# Design review: a minibinder for adenylate kinase

The target is adenylate kinase.

Target sequence: MKLLFLGSPGVGKGTYAQVLTDVLNIPHISTGDLLRAETKKGTSLGNELAKIMEKGELVGDDLMLKLIEQRITESDCKKGFILDGFPRNLVQANHLKNLVDITHVLNFKANDEVIIQRLSGRITCKKCSKIFNTASIIPKEEGICDKCGGELFQRKDDQPESIQNRLDVYREKTKPLIDHYTNDGLLVEIVINKNITEIREKLITQIKAYLEGKIDVIEEIK

Starting binder: GYEEALKNSRKYLRNLVYEDPFQFLENLEATREIALFVFGFEEDDEEFIEIFQEARELMAEILQ

In silico complex, binder last:
Amino acid sequence: MKLLFLGSPGVGKGTYAQVLTDVLNIPHISTGDLLRAETKKGTSLGNELAKIMEKGELVGDDLMLKLIEQRITESDCKKGFILDGFPRNLVQANHLKNLVDITHVLNFKANDEVIIQRLSGRITCKKCSKIFNTASIIPKEEGICDKCGGELFQRKDDQPESIQNRLDVYREKTKPLIDHYTNDGLLVEIVINKNITEIREKLITQIKAYLEGKIDVIEEIK
Amino acid sequence: GYEEALKNSRKYLRNLVYEDPFQFLENLEATREIALFVFGFEEDDEEFIEIFQEARELMAEILQ
Repeated sequence: MKLLFLGSPGVGKGTYAQVLTDVLNIPHISTGDLLRAETKKGTSLGNELAKIMEKGELVGDDLMLKLIEQRITESDCKKGFILDGFPRNLVQANHLKNLVDITHVLNFKANDEVIIQRLSGRITCKKCSKIFNTASIIPKEEGICDKCGGELFQRKDDQPESIQNRLDVYREKTKPLIDHYTNDGLLVEIVINKNITEIREKLITQIKAYLEGKIDVIEEIK
Repeated sequence: GYEEALKNSRKYLRNLVYEDPFQFLENLEATREIALFVFGFEEDDEEFIEIFQEARELMAEILQ
């Protein structure tokens, strides 16, 4: 199973990636984590990446694809994997197609109101960027990061109007990619408007049945 | 040097935000750690903290 995850900021994609990693016994591969890990290894590739970034330049798609190829050929990926953060556009999707046949695309969605409620309670460490939430991931001491002791603040981009604008822009930018995988028959929509702890077992049961070809649609759990 | 590291870290982060602000938003912690390692900053470096905050503000402006 070679899964691709899609979803707007705030939909909770990372939580579902962790759950599915555990249940399916396949690794979650995020492009941010790939870059971080390889850069720190001191390999020839890691040093090449560091040299580009030291100049203030971006790592290109060719090197990102090389990182992905290197990672997916490791033994823990033999049963499959979850790819997250690449591709983000059609050019990248076409390049990825030459490297690996993605089998399923899981597009995680929630109502805009639900996403706004989730993100507007977010508070972030100024120092290390660790994320807390006033309703769910509460710091041990008010205003102080549990990880590094830094000051916590609410980001300006977590205000409701800013969140709505981000969701609108995200949908416009990702539509060609969504259409691409829909036309290939690989995409399933997963609508989640409730807390993961309330629906986890029912949701996982449906996702497994979908991946096994037993159902064609994943129904929202209300 | 240090001043060159500050300049290039600002350039790197601004390039990330312009290239894909959603990717930047999704990878904030990893990006911060990469930058600390690549540019040689300590975690409590006040100048880098401000540079990183500038990038987040730029992201918010672009997504308006």

All structures and effects on binding are computed, not measured, and may be mistaken.

## Q23L, A30V, F37Q, E43A

With these mutations, the model finds the design more likely to bind. Binder Leu23, in helix 2, gives up glutamine's hydrogen bonds to target Thr31 and Gly85 but still rests against target Arg88. Val30 puts more nonpolar bulk against target Gly32 and Arg36, while Gln37 hydrogen-bonds to target Thr39. Ala43, in a loop, loses only a glancing contact. Better packing may contribute, though no mutation is isolated. This variant becomes the baseline.

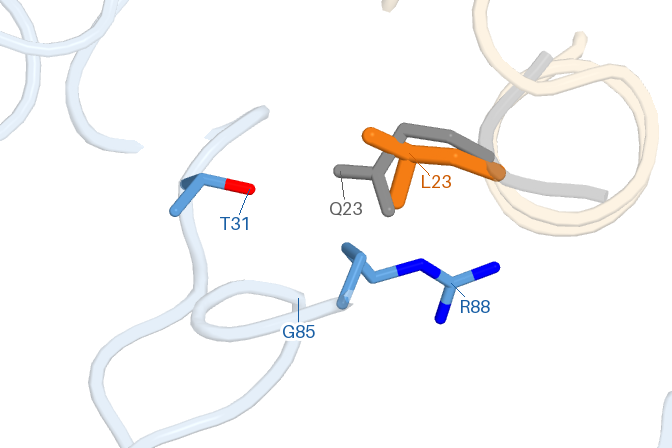
Q23L beside target Thr31, Gly85 and Arg88, with the old side chain gray, the new one orange and target residues blue. These views use one predicted model apiece and draw its polar contacts as dashes; the text counts only contacts that most of the models share.

## E26T, V30K, V38K, Q53Y

This variant is far less likely to bind, by the model, and has no reliable pose. The binder loses Glu26, which forms salt bridges with target Lys13 and Arg88. Lysines replace valines that lie against target Arg36 and Met53, plausibly bringing repulsion and poorer packing. Binder Gln53 has no stable contact to lose.

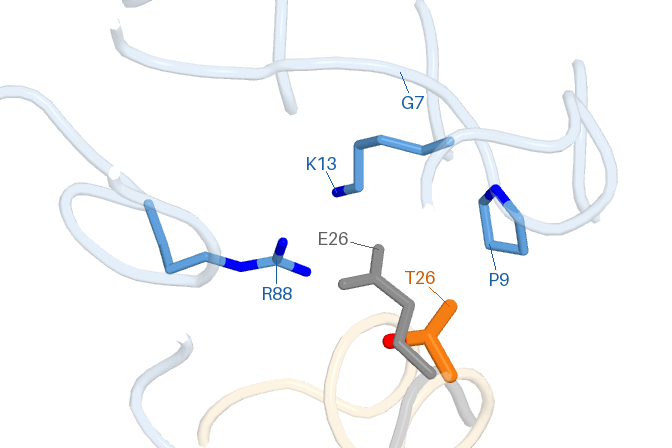
E26T overlaid on the baseline pose, near target Lys13 and Arg88.

## Y12H, E19W, E26K, E57T

Predicted binding becomes much less likely, and the binder's placement is uncertain. Its Lys26 reverses the charge facing target Lys13 and Arg88, probably turning attraction into repulsion. In helix 1, binder Tyr12 and Glu19 both touch target Leu58, so replacing them may also disturb packing. Binder Glu57 makes no lasting contact.

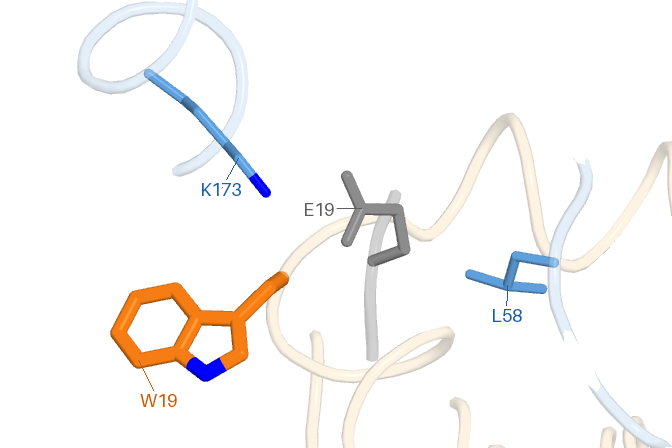
E19W overlaid on the baseline pose, with target Leu58 and Lys173.

## F22Q, N27L, E33D, E57Q

The model rates this combination far less likely to bind and cannot place it confidently. In the baseline, binder Phe22 nestles among target Pro9, Arg166, Val169, Tyr170 and Lys173, a site that polar glutamine probably fills poorly. Asp33 shortens the acid that reaches target Arg36 and Lys147. Binder positions 27 and 57 have no consistent partners.

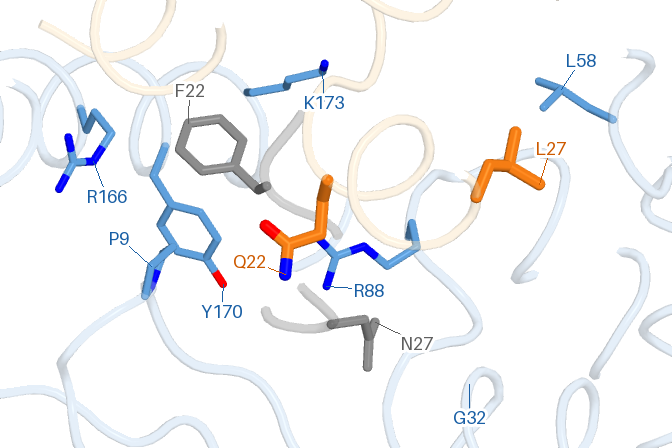
F22Q and N27L overlaid on the baseline pose, with target Pro9, Arg88 and Tyr170.

## K11A, N27S, R32H, Q37M

Binding is much less likely in the model, with no dependable pose. The mutations remove binder Arg32, which hydrogen-bonds to the backbone of target Lys127, and Gln37, which bonds to target Thr39. Lys11, resting on target Gly56, is also trimmed away. Any of these losses could matter.

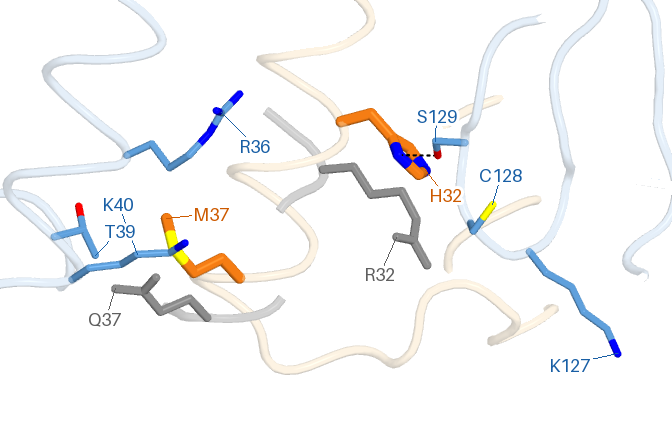
Q37M and R32H, with target Thr39, Lys40, Lys127 and Cys128.

## E19Q, F22V, F52Y

These mutations leave the design far less likely to bind, by the model. The pose shifts, and binder Val22 loses phenylalanine's contacts with target Pro9, Arg166 and Val169 while picking up Arg88 and Thr174. Binder Glu26 loses its bridge to target Arg88. Gln19 still touches target Leu58, and Tyr52 gains a hydrogen bond to target Arg155, apparently too little to compensate.

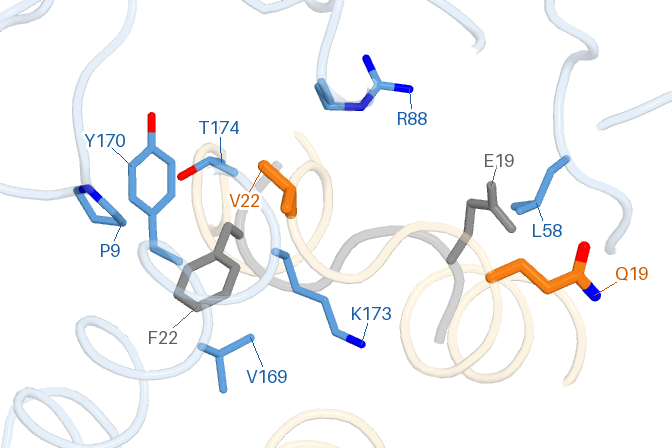
F22V and E19Q, with target Pro9, Leu58, Arg88 and Tyr170.

## L25E, Q37F, R56I

By the model, this variant is more likely to bind. Binder Glu25 trades leucine's packing against target Pro9 and Arg166 for salt bridges to target Arg122 and Arg155. In helix 3, Ile56 replaces a positive charge near that same Arg155 with a packing contact. Both changes plausibly suit this basic patch, although their contributions cannot be separated.

Binder position 37 returns to phenylalanine, lying against target Thr39 and Lys40, so glutamine's hydrogen bonds appear dispensable. All three mutations carry forward into the new baseline.

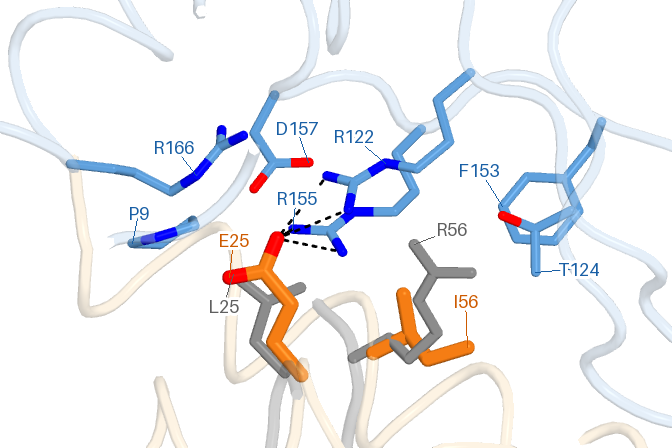
L25E and R56I, with target Pro9, Arg122, Arg155 and Arg166.

## F22H, E26V, E29Q

The modelled likelihood of binding drops steeply, and no trustworthy pose emerges. Binder His22 offers a smaller, more polar ring to the site around target Val169 and Tyr170. Neutralizing binder Glu26 and Glu29 removes the charges that pair with target Lys13, Arg88 and Lys147. Packing and electrostatics probably both suffer.

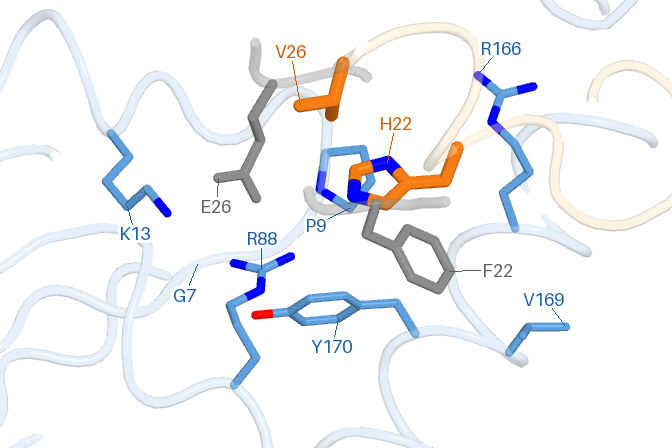
F22H and E26V overlaid on the baseline pose, with target Lys13, Arg88 and Tyr170.

## V30L, V38S, I56L

This set is predicted to be much less likely to bind. Binder Leu30 keeps valine's contacts and also reaches target Asp33, placing a nonpolar group beside an acid. Ser38 retains target Met53 but loses Glu54, and Leu56 leaves target Arg155 and only grazes Phe153. Even these modest changes in shape and polarity may loosen the fit.

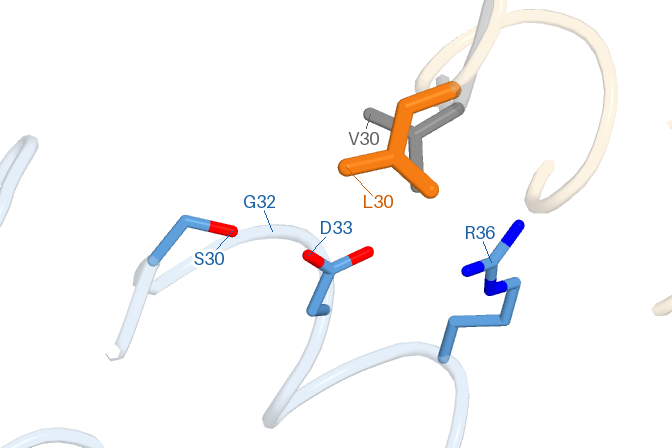
V30L beside target Gly32, Asp33 and Arg36.

## L16Y, L23K, F37N, Q53N

The model judges this variant less likely to bind. Binder Tyr16 hardly reaches target Leu58, and Asn37 only brushes target Thr39 and Lys40. Lys23 still lies against target Arg88, now with a like charge. Asn53 swaps contact with target Phe153 for a hydrogen bond to the target's Lys126 backbone, which seemingly does not offset the weaker packing.

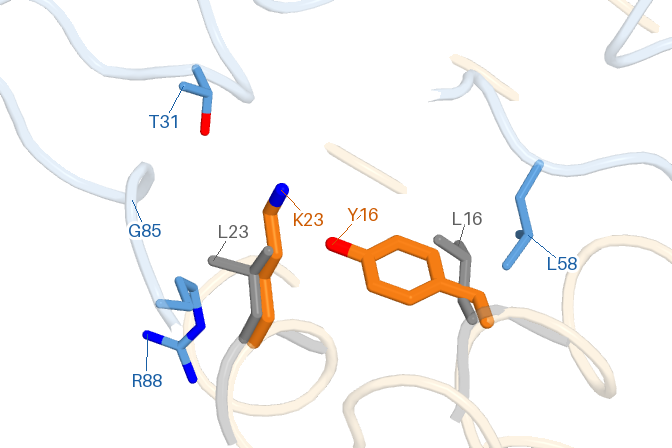
L23K and L16Y, with target Leu58 and Arg88.

## Y12S, E29T, I34H, I49Q

Here binding is computed to be far less likely. Binder Ser12 replaces aromatic packing with hydrogen bonds to the backbone of target Met53 and Gly56. His34 bonds to target Thr39 but loses target Leu35. Thr29 gives up the salt bridge to target Lys147, and Gln49 scarcely meets target Lys127. The new hydrogen bonds look like poor substitutes for what is lost.

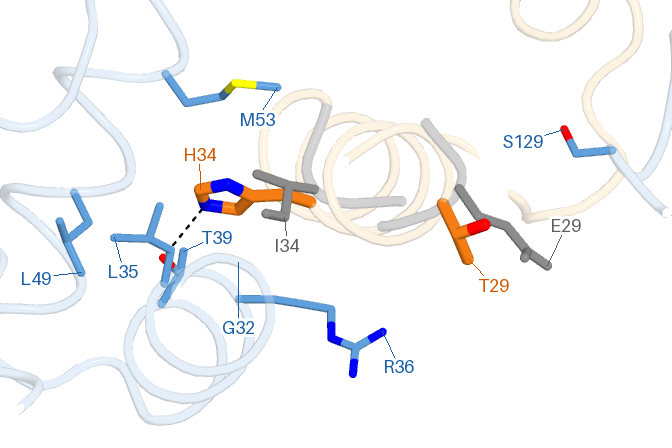
I34H and E29T, with target Leu35, Thr39, Met53 and Ser129.

## E26M, F39N, L63M

The design becomes less likely to bind, according to the model. Binder Met26 touches target Pro9 but cannot form glutamate's salt bridges. Asn39 loses the ring that covers target Met53 and Glu54. Met63 stays against target Arg166 and adds a backbone hydrogen bond to target Asn165, so the other two mutations are the likelier causes.

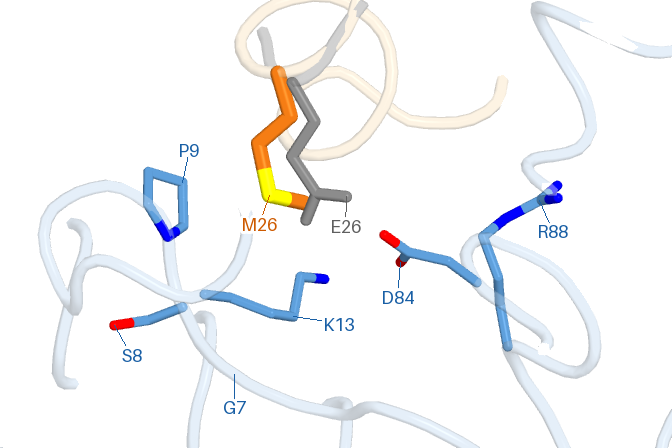
E26M near target Pro9, Lys13, Asp84 and Arg88.

## V30H, E33S, L63Y

The predicted chance of binding falls. Binder Ser33 exchanges a salt bridge with target Arg36 for a hydrogen bond to target Lys40, possibly a weaker interaction. The bulkier His30 extends to target Asp33, while Tyr63 keeps leucine's contact with target Arg166.

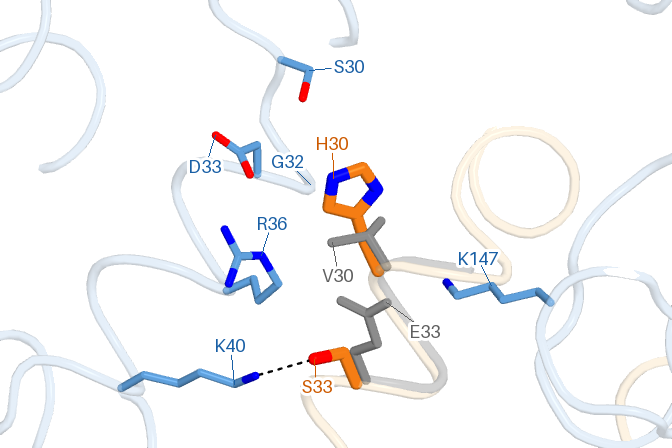
V30H and E33S, with target Asp33, Arg36 and Lys40.

## N8D, N15L, F22L, E25Q

In the model, this variant is far less likely to bind and lacks a credible pose. Binder Asn8 and Asn15 hydrogen-bond to the backbone of target Glu54 and Gly56, and neither replacement side chain can donate such a bond. Leu22 remains hydrophobic but lacks the ring, and Gln25 drops the charge facing target Arg122 and Arg155. Each could contribute.

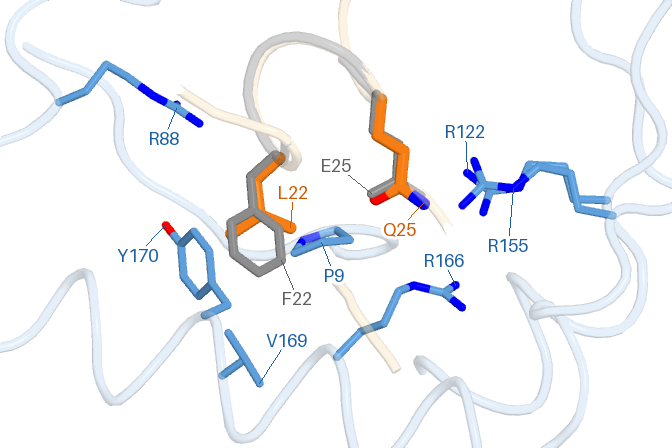
F22L and E25Q overlaid on the baseline pose, with target Arg122, Arg155 and Tyr170.

## Y2R, L23E, E25D

The model finds this variant about as likely to bind as the baseline, which is retained. Binder Asp25 preserves the bridges to target Arg122 and Arg155, suggesting that charge matters more than length here. Glu23 rests against target Arg88, which gains a bridge to binder Glu19 and loses the one to binder Glu26; these changes may cancel. Binder position 2 stays outside the interface.

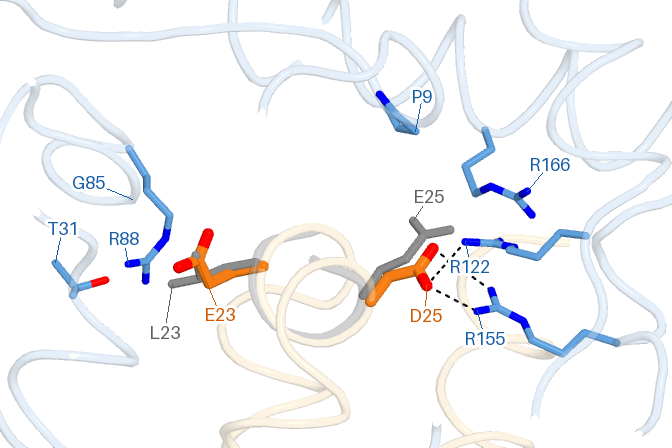
E25D and L23E, with target Arg88, Arg122 and Arg155.

## N8H, L23E, F39R, L63E

Binding is predicted to be much less likely. Binder Glu23 and Glu63 form salt bridges with target Arg88 and Arg166, respectively, but Glu63 also approaches the negative charge of target Asp157. His8 and Arg39 hydrogen-bond to the backbone of target Glu54, yet His8 loses its packing and Arg39 leaves target Met53. The pose shifts, and binder Glu26 parts from target Arg88. These costs apparently outweigh the added bridges.

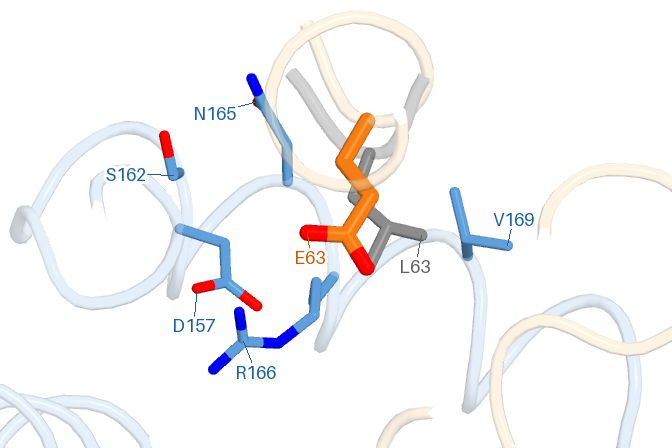
L63E near target Asp157, Asn165 and Arg166.

## Q23L, L25E, A30V, E43A, R56I together

The best design is the baseline established by L25E, Q37F and R56I. It also carries Q23L, A30V and E43A and, by the model, is far more likely to bind than the starting binder, with a confidently predicted interface.

Final binder: GYEEALKNSRKYLRNLVYEDPFLFEENLEVTREIALFVFGFEADDEEFIEIFQEAIELMAEILQ

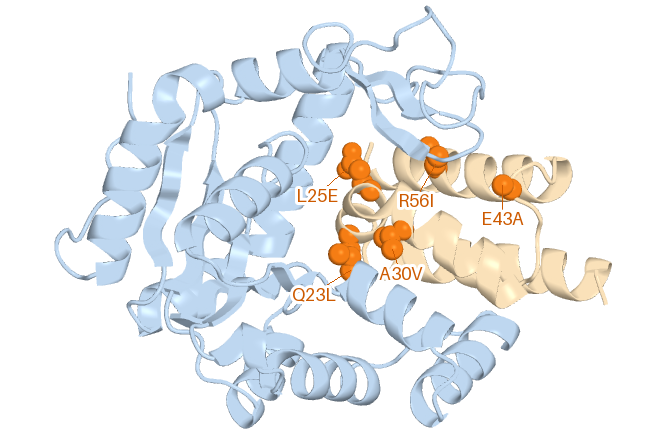
The final complex, with the target pale blue, the binder pale orange and side chains that differ from the start as orange spheres.

Because mutations always come in groups, preferences at single positions are inferences. The predictions favor acids along binder helix 2: glutamate, or perhaps aspartate, at 25 for target Arg122 and Arg155, Glu26 for target Lys13 and Arg88, Glu29 for target Lys147, and Glu33 for target Arg36.

They also favor well-fitted hydrophobic side chains: binder Phe22 against target Pro9, Val169 and Tyr170, binder Tyr12, Ile34, Val38 and Phe39 around target Met53, a compact Val30 by target Gly32, and Ile56 against target Arg155. Binder Asn8 and Asn15 supply hydrogen bonds to the target backbone, while binder positions 23 and 37 seem to allow some variation.

The predictions argue against replacing binder Phe22, removing the charge of Glu26, enlarging Val30, putting positive charges near the target's arginines, or trading packing around target Met53 for polar contacts.